Fitting a minibinder to a Paenibacillus DUF1036 protein

A site that mixes greasy side chains, exposed backbone and charges of both signs poses a chemical problem: a binder has to cover the nonpolar parts without stranding polar groups away from water. The target here, a DUF1036 domain-containing protein from Paenibacillus, spreads such a site across strands and loops. The binder is a helical protein of 71 residues.

Target sequence: MGLSFRNNTSLTVYVAFAYYSSASCNQGSNPLIPWPSWYEAVGWYTINPGQTVEVLSGAVNNREIYYYAESTDRSLVWSGVNYLTLPQNAFKLCGGAGYCDAPLCRRLGLRKISIGNFRNYTVNIVSSNTQSQSKFLNVNTAVPGKNKNVGRSTSPIKGLRVVRPAAGRKSISKR

Starting binder: GLKEILERLKEILEKSETREEFRRELIKVMEEHDPSNMSPEELFKYISMFQTVQFLFGEKLREEERRKKLQ

Modelled complex:
Amino acid sequence: MGLSFRNNTSLTVYVAFAYYSSASCNQGSNPLIPWPSWYEAVGWYTINPGQTVEVLSGAVNNREIYYYAESTDRSLVWSGVNYLTLPQNAFKLCGGAGYCDAPLCRRLGLRKISIGNFRNYTVNIVSSNTQSQSKFLNVNTAVPGKNKNVGRSTSPIKGLRVVRPAAGRKSISKR
Amino acid sequence: GLKEILERLKEILEKSETREEFRRELIKVMEEHDPSNMSPEELFKYISMFQTVQFLFGEKLREEERRKKLQ
């Protein structure tokens, strides 16, 4: 059981995601946000063509998840309108934790997924709207954005460290 | 609510001329609008709004610095 990303493209894809995590994000020491921030953002998972990576373990029903993805050459972008400022390098941080400037961070639009009643959930990353059409309700087919995100991304920063695919994160605390 | 917070943040972004002034005004908003009782969805939007305004203020300061160097 868990949340997974599957790369059903011919490109290597970087993925970042964010979710509510009251137990793992208690950073009240930030002077601009004096109380704990309960959202955690994690990236960058590197997902090779055909690979599936579990990023959260355990039941994920009734969760809302935000994600952003781009191919390593940025020719394809999976973006939305839910903005966060995320580091270029590998990261694990709480929402509202600190200020981060360009070029070390980018302001990225994330896609929102409401998982609903499914204890297992998969985001199936595809390269076009004609490539893969899942009929499973616990699978979200992620088609690249047609907006200007591809053209608005800065050139890749040389030396960008990528996160090796990790075992799924532990389930969010029930506190 | 969140719409009120957003409008306050936009005003702060436009009016603030120094990082210290900007920081003071942001803290006032946080003190008046405690996020501890927000739903997860509301909390995401709250965080997103503050991060966005902070990023845009950084851009504003960098642009002002660039403009001074061209004089």
């Amino acid at each position: 059981m868990g949340l997974s990303f599957r790369n059903n493209t011919s490109l290597t894809v970087y993925v970042a995601f964010a979710y509510y995590s009251s137990a793992s994000c208690n950073q009240g020491s930030n002077p601009l946000i004096p109380w704990p921030s309960w959202y955690e953002a994690v990236g960058w998972y590197t997902i090779n063509p055909g690979q599936t990576v579990e990023v959260l373990s355990g039941a994920v029903n009734n969760r809302e998840i935000y994600y952003y993805a781009e191919s390593t050459d940025r020719s394809l972008v999976w973006s939305g309108v839910n903005y966060l400022t995320l580091p270029q390098n590998a990261f694990k941080l709480c929402g509202g934790a600190g200020y981060c400037d360009a070029p070390l961070c980018r302001r990225l639009g994330l896609r929102k997924i409401s998982i609903g009643n499914f204890r297992n959930y998969t985001v199936n990353i595809v390269s076009s709207n004609t490539q893969s059409q899942s009929k499973f309700l616990n699978v979200n087919t992620a088609v690249p954005g047609k907006n200007k995100n591809v053209g608005r991304s800065t050139s890749p920063i040389k030396g960008l460290r990528v996160v090796r695919p990790a075992a799924g994160r532990k389930s969010i605390s029930k506190r | 609510g969140l719409k009120e917070i957003l409008e306050r943040l936009k005003e702060i972004l436009e009016k603030s001329e120094t990082r210290e002034e900007f920081r003071r005004e942001l803290i006032k908003v946080m003190e008046e609008h405690d996020p501890s009782n927000m739903s997860p969805e509301e909390l995401f939007k709250y965080i997103s709004m503050f991060q966005t305004v902070q990023f845009l203020f950084g851009e504003k300061l960098r642009e002002e610095e660039r403009r001074k160097k061209l004089q």

All structures and binding changes described here are computed predictions, not experimental observations. Every substitution is in the binder, and each mutant is compared with its parent, the best design up to that point.

1. What does Phe55Leu do to a helix 3 position whose ring rests against target Thr85 and Arg107? Prediction: the mutant is a poorer predicted binder. Leucine keeps target Thr85 and reaches Asp101 but loses Arg107. A flat aromatic ring probably suits that arginine better than a branched side chain does.

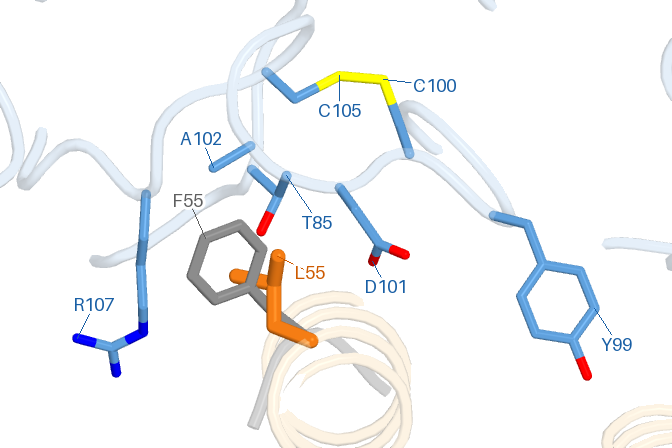
Phe55Leu near target Thr85, Asp101 and Arg107, with the old side chain gray, the new one orange and target residues blue. The close-ups each come from a single predicted structure, whose polar contacts are dashed; the description keeps to bonds found in a majority of the models.

2. What about Met30Ala, in helix 2, where methionine lies along the target loop from Leu32 to Trp35? Prediction: this is a better predicted binder, and it becomes the parent. Alanine still touches target Pro34 and Trp35, and its backbone now hydrogen bonds to Trp35. Binder Ile27 also reaches target Leu32, and binder Ile47 meets target Ser37. Less bulk may let the loop settle closer.

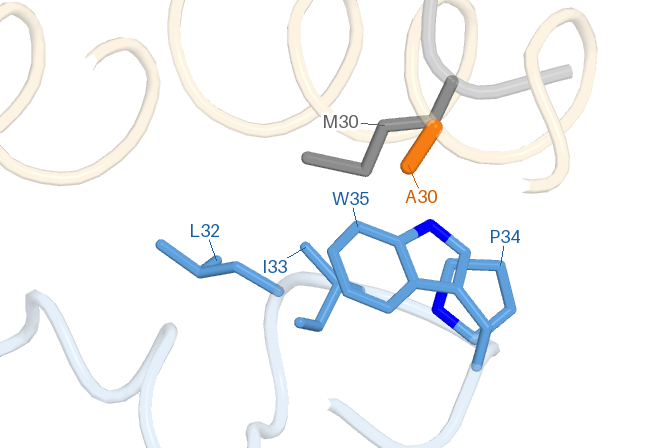
Met30Ala beside target Leu32, Ile33, Pro34 and Trp35.

3. How does Glu31Lys + Thr52Ser fare? The glutamate grazes target Pro34, while the threonine touches and hydrogen bonds to target Arg107. Prediction: the pair gives a better predicted binder, and both are kept. Serine preserves the arginine contacts, lysine has no lasting partner, and binder Phe55 gains target Asp101. Losing a methyl group may ease local packing, but the charge reversal could also contribute.

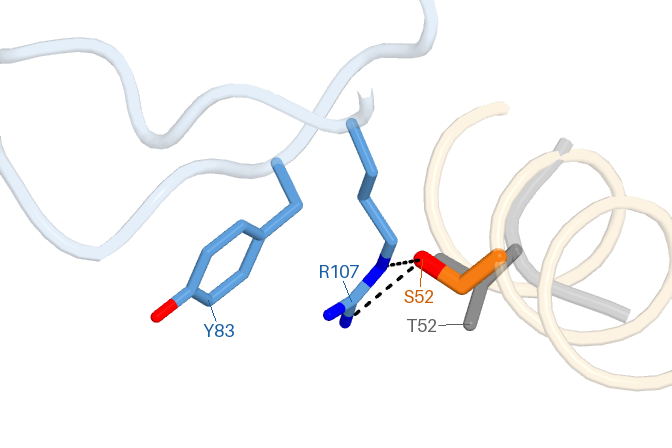
Thr52Ser with target Tyr83 and Arg107.

4. What follows from Phe44Gln + Arg66Leu, both in helix 3? The phenylalanine nestles among target Tyr39, Tyr66, Asn82 and Leu84, and the arginine has no regular partner. Prediction: a far poorer predicted binder results, and it cannot be placed reliably on the target. Putting a polar amide into a largely aromatic, nonpolar patch is the likelier cause, though neither substitution is tested alone.

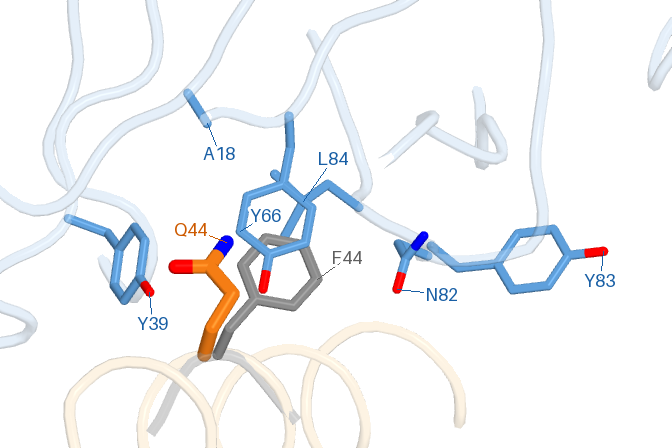
Phe44Gln, laid onto the parent's pose, among target Tyr39, Tyr66, Asn82 and Leu84.

5. Where does His33Trp + Pro40Arg + Gln54Val lead? The histidine makes no stable contact, the proline meets target Tyr20 and bonds through its backbone to Tyr39, and the glutamine touches target Tyr99 and bonds to its backbone. Prediction: predicted binding is about the same, so the parent stays. Tryptophan finds target Pro36 and Trp38, arginine keeps the proline's contacts, and valine switches to target Trp35. Losses elsewhere, including binder Pro35 against target Trp35, may cancel the gains.

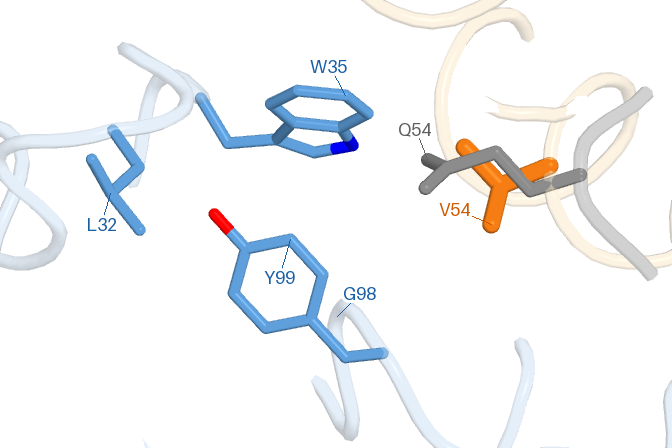
Gln54Val near target Leu32, Trp35, Gly98 and Tyr99.

6. What does Phe55Leu do in the current parent, where the ring touches target Thr85, Asp101, Ala102, Cys105, Arg106 and Arg107? Prediction: here it makes a far poorer predicted binder. Of those target residues, leucine retains only Asp101 and Arg107. The penalty exceeds that in mutant 1, plausibly because the ring now covers a broader surface, which leucine cannot span.

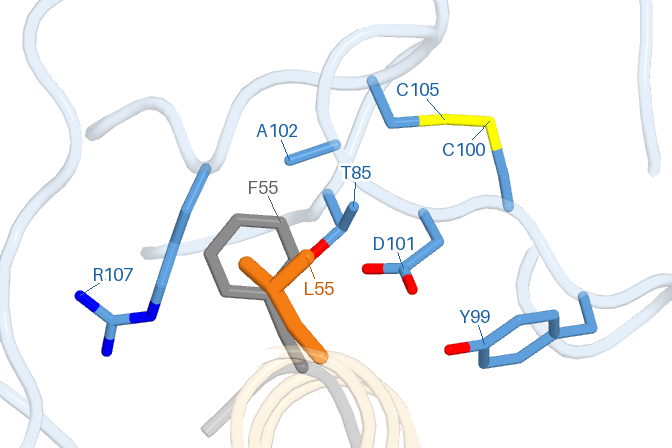
Phe55Leu with target Thr85, Asp101, Ala102, Cys105 and Arg107.

7. How about Arg62Tyr, at a helix 3 residue that forms a salt bridge with target Asp101? Prediction: the mutant is a comparable predicted binder and is not kept. The bridge disappears, and tyrosine leans against target Arg152 instead. Either the bridge adds little or the new contact compensates.

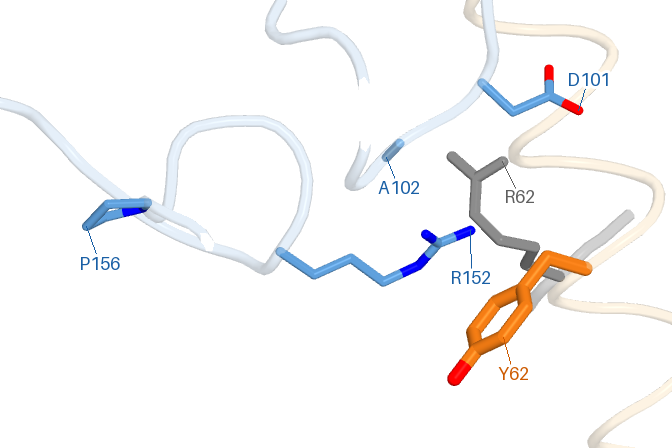
Arg62Tyr near target Asp101, Ala102 and Arg152.

8. What is the effect of Ile47His, where helix 3 presses against target Ser37 and Tyr39? Prediction: little changes in predicted binding, and isoleucine stays. Histidine keeps both neighbors and hydrogen bonds to the backbone of target Pro36. However, binder Pro40 and Leu43 lose their contacts with target Tyr39, which may offset the new bond.

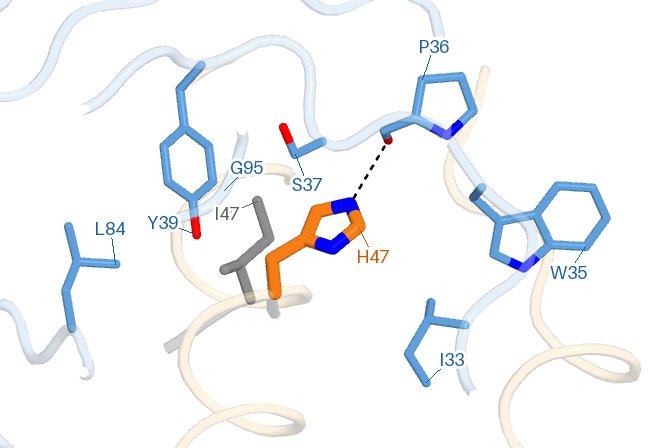
Ile47His beside target Pro36, Ser37 and Tyr39.

9. What comes of Arg19Thr + Ala30Trp + Phe44Val? The arginine brushes target Tyr99 and Asp101, the alanine now only skims target Leu32 and Trp35, and the phenylalanine occupies the patch around target Tyr39 and Tyr66. Prediction: this is a far poorer predicted binder, with no dependable placement on the target. As in mutant 4, losing the ring is a likely cause, although tryptophan could also crowd the target loop.

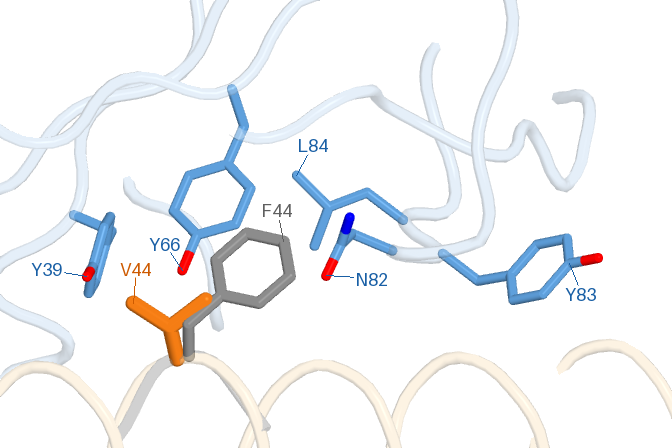
Phe44Val, laid onto the parent's pose, with target Tyr39, Tyr66, Asn82 and Leu84.

10. How does Ala30Gln + Gln51Ser + Ser52Thr compare? The alanine sits lightly by target Leu32 and Trp35, the glutamine bonds to the backbone of target Thr85 and Gly95, and the serine bonds to target Arg107. Prediction: the combination is a poorer predicted binder. The pose shifts, binder Gln30 meets target Trp35, and binder Ile27 leaves target Leu32. Binder Ser51 bonds to target Thr85, while the new threonine holds target Arg107. Restoring bulk at binder positions 30 and 52 may be responsible, but the effects cannot be separated.

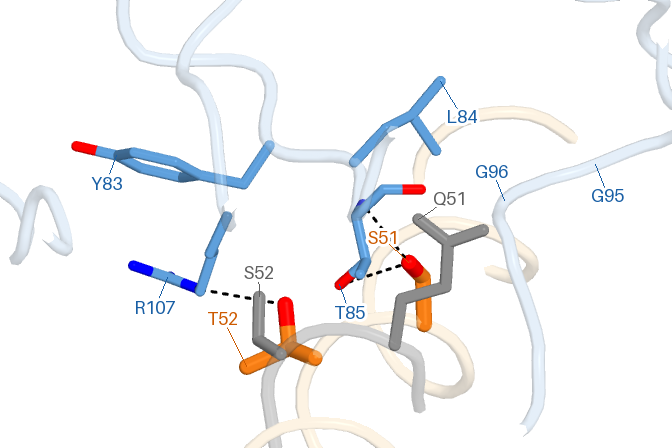
Gln51Ser + Ser52Thr near target Leu84, Thr85, Gly95 and Arg107.

11. What happens with Asp34Ile, at a binder loop residue that has no consistent target partner? Prediction: a poorer predicted binder emerges. Isoleucine reaches target Trp35, but the pose moves, separating binder Pro35, Ile47 and Phe55 from target Trp35, Ser37 and Asp101, respectively. The new nonpolar contact seems to come at the expense of the wider fit.

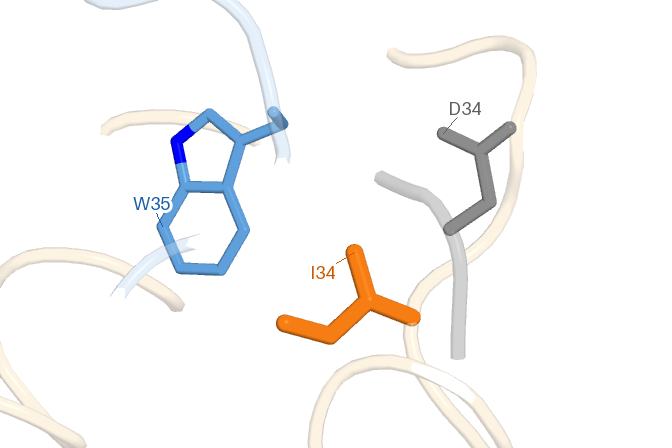
Asp34Ile beside target Trp35, with the old binder laid onto the new pose.

12. What about Thr18Glu + Ala30Val + Ser39Thr? The threonine and serine lie in loops without steady partners, and the alanine just grazes target Leu32 and Trp35. Prediction: together they make a poorer predicted binder. Only the valine engages the target, at Trp35, while binder Ile47 loses target Ser37. This fits a preference for a small residue at position 30, though the loop substitutions may matter too.

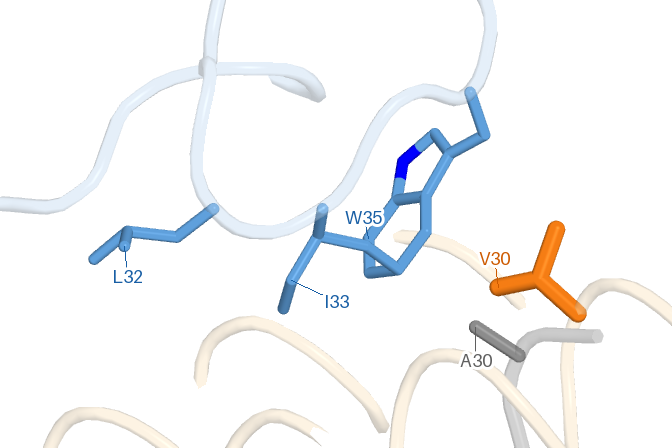
Ala30Val with target Leu32, Ile33 and Trp35.

13. How does Leu43Ala + Arg62Ala + Glu63Arg fare along helix 3? The leucine contacts target Tyr20, Trp38 and Tyr39, the arginine pairs with target Asp101, and the glutamate is unengaged. Prediction: the mutant is a poorer predicted binder. None of the new residues holds a target contact. Since mutant 7 tolerates losing the salt bridge, the leucine's lost packing against aromatic rings is the stronger suspect.

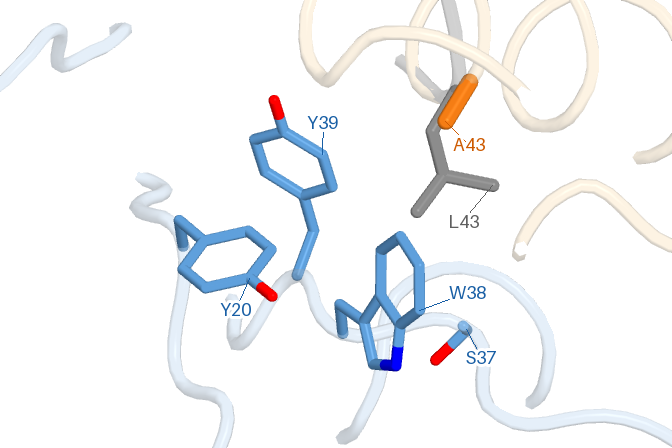
Leu43Ala near target Tyr20, Trp38 and Tyr39.

14. What does Pro35Met do where the binder loop rests on target Trp35? Prediction: it yields a poorer predicted binder. Methionine keeps target Trp35 and adds Pro36, so the contacts do not explain the result. Proline's rigid ring may help shape the binder loop.

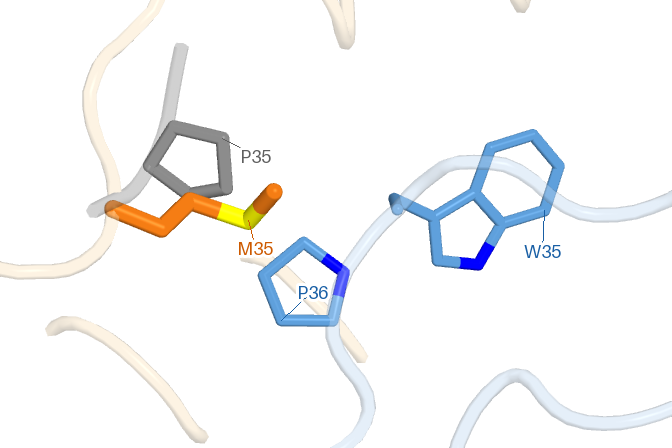
Pro35Met beside target Trp35 and Pro36.

15. What follows from Glu41Arg + Ile47Leu + Ser52Asp? The glutamate pairs with target Lys112 near the like-charged Glu64, the isoleucine touches target Ser37 and Tyr39, and the serine bonds to target Arg107. Prediction: the result is a poorer predicted binder. Aspartate gains a salt bridge with target Arg107, but the new arginine faces the positive charge of target Lys112, and leucine moves to target Leu84 and Gly95. Repulsion and altered packing may outweigh the new bridge.

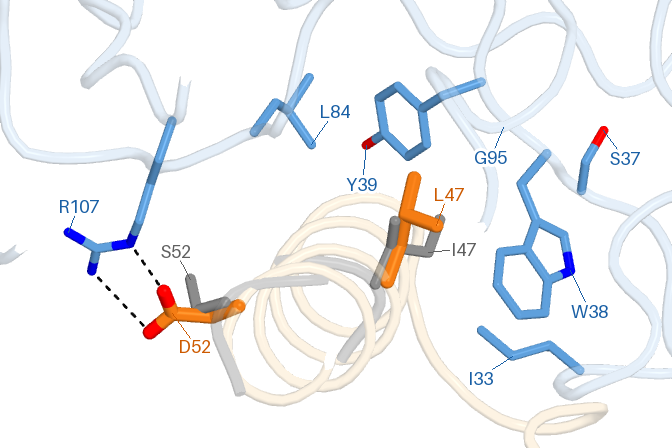
Ile47Leu + Ser52Asp with target Ser37, Tyr39, Leu84, Gly95 and Arg107.

16. Where does Glu32Lys + Leu43Val + Gln51Ser lead? The glutamate has no fixed partner, the leucine meets target Tyr20, Trp38 and Tyr39, and the glutamine bonds to the backbone of target Thr85 and Gly95. Prediction: this mutant is a better predicted binder and becomes the parent. Lysine stays unengaged, valine retains target Trp38 and Tyr39, and serine hydrogen bonds to both the backbone and side chain of target Thr85. Binder Gln54 trades packing against target Tyr99 for a bond to Asn30. Shorter side chains may seat helix 3 more snugly, but Gln51Ser also appears in mutant 10, and no single substitution can take the credit.

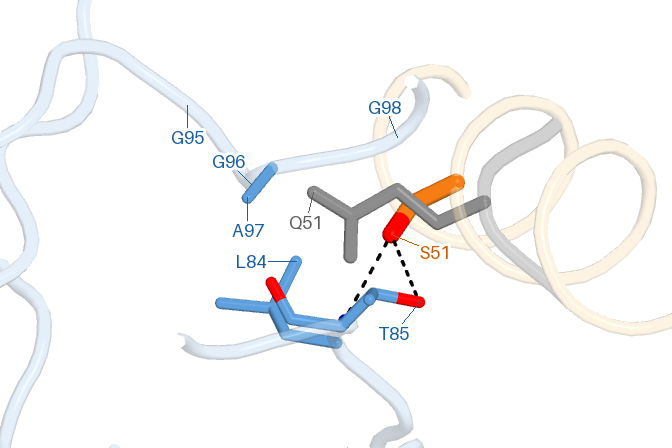
Gln51Ser near target Leu84, Thr85 and Gly95.

17. What is the effect of Arg8Glu, a charge reversal at a helix 1 position with no lasting target contact? Prediction: predicted binding is essentially unchanged, and the parent stays. Glutamate also finds no partner, probably because it lies too far from the interface. Binder Leu56 loses touch with target Arg107 at no evident cost.

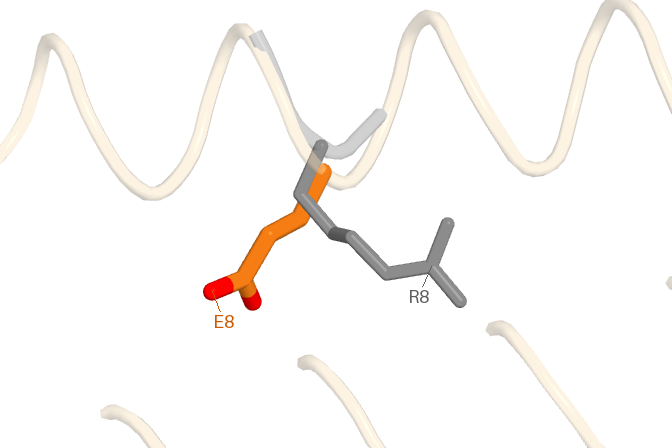
Arg8Glu, with no target residue close enough to be drawn.

The best design overall is mutant 16, a far better predicted binder than the starting design, with a confidently modelled interface. It carries Met30Ala + Glu31Lys + Glu32Lys + Leu43Val + Gln51Ser + Thr52Ser.

Final binder: GLKEILERLKEILEKSETREEFRRELIKVAKKHDPSNMSPEEVFKYISMFSSVQFLFGEKLREEERRKKLQ

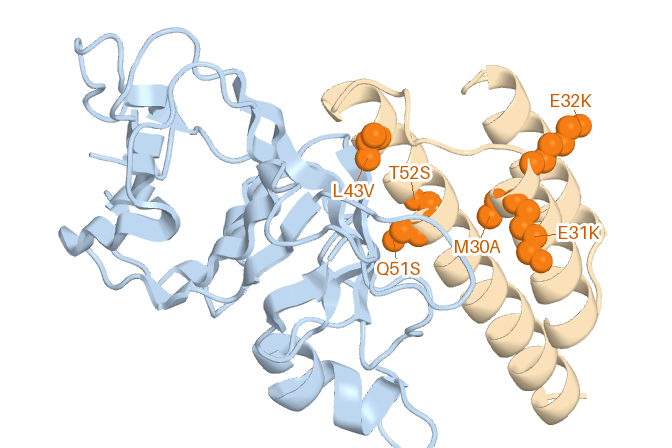
The final complex, with the target pale blue, the binder pale orange and side chains that differ from the start as orange spheres.

For this target, the predictions favor a helix 3 anchored by aromatic rings: binder Phe44 against target Tyr39, Tyr66 and Leu84, and binder Phe55 between target Thr85 and Arg107. The evidence for Phe55 is direct, while that for Phe44 comes from combined substitutions. Between these anchors, the favored design has valine at 43 and isoleucine at 47, where histidine is tolerated, to cover the area around target Tyr39. Small serines at 51 and 52 hydrogen bond to target Thr85 and Arg107, and binder Glu41 pairs with target Lys112.

Along the target loop from Leu32 to Trp35, the predictions favor a binder with a small alanine at 30, aspartate at 34 and proline at 35. They argue against replacing either anchor ring and, less directly, against bulk at 30, alanine at 43 or a positive charge at 41. An added nonpolar contact appears to be worth little if it disturbs the surrounding fit.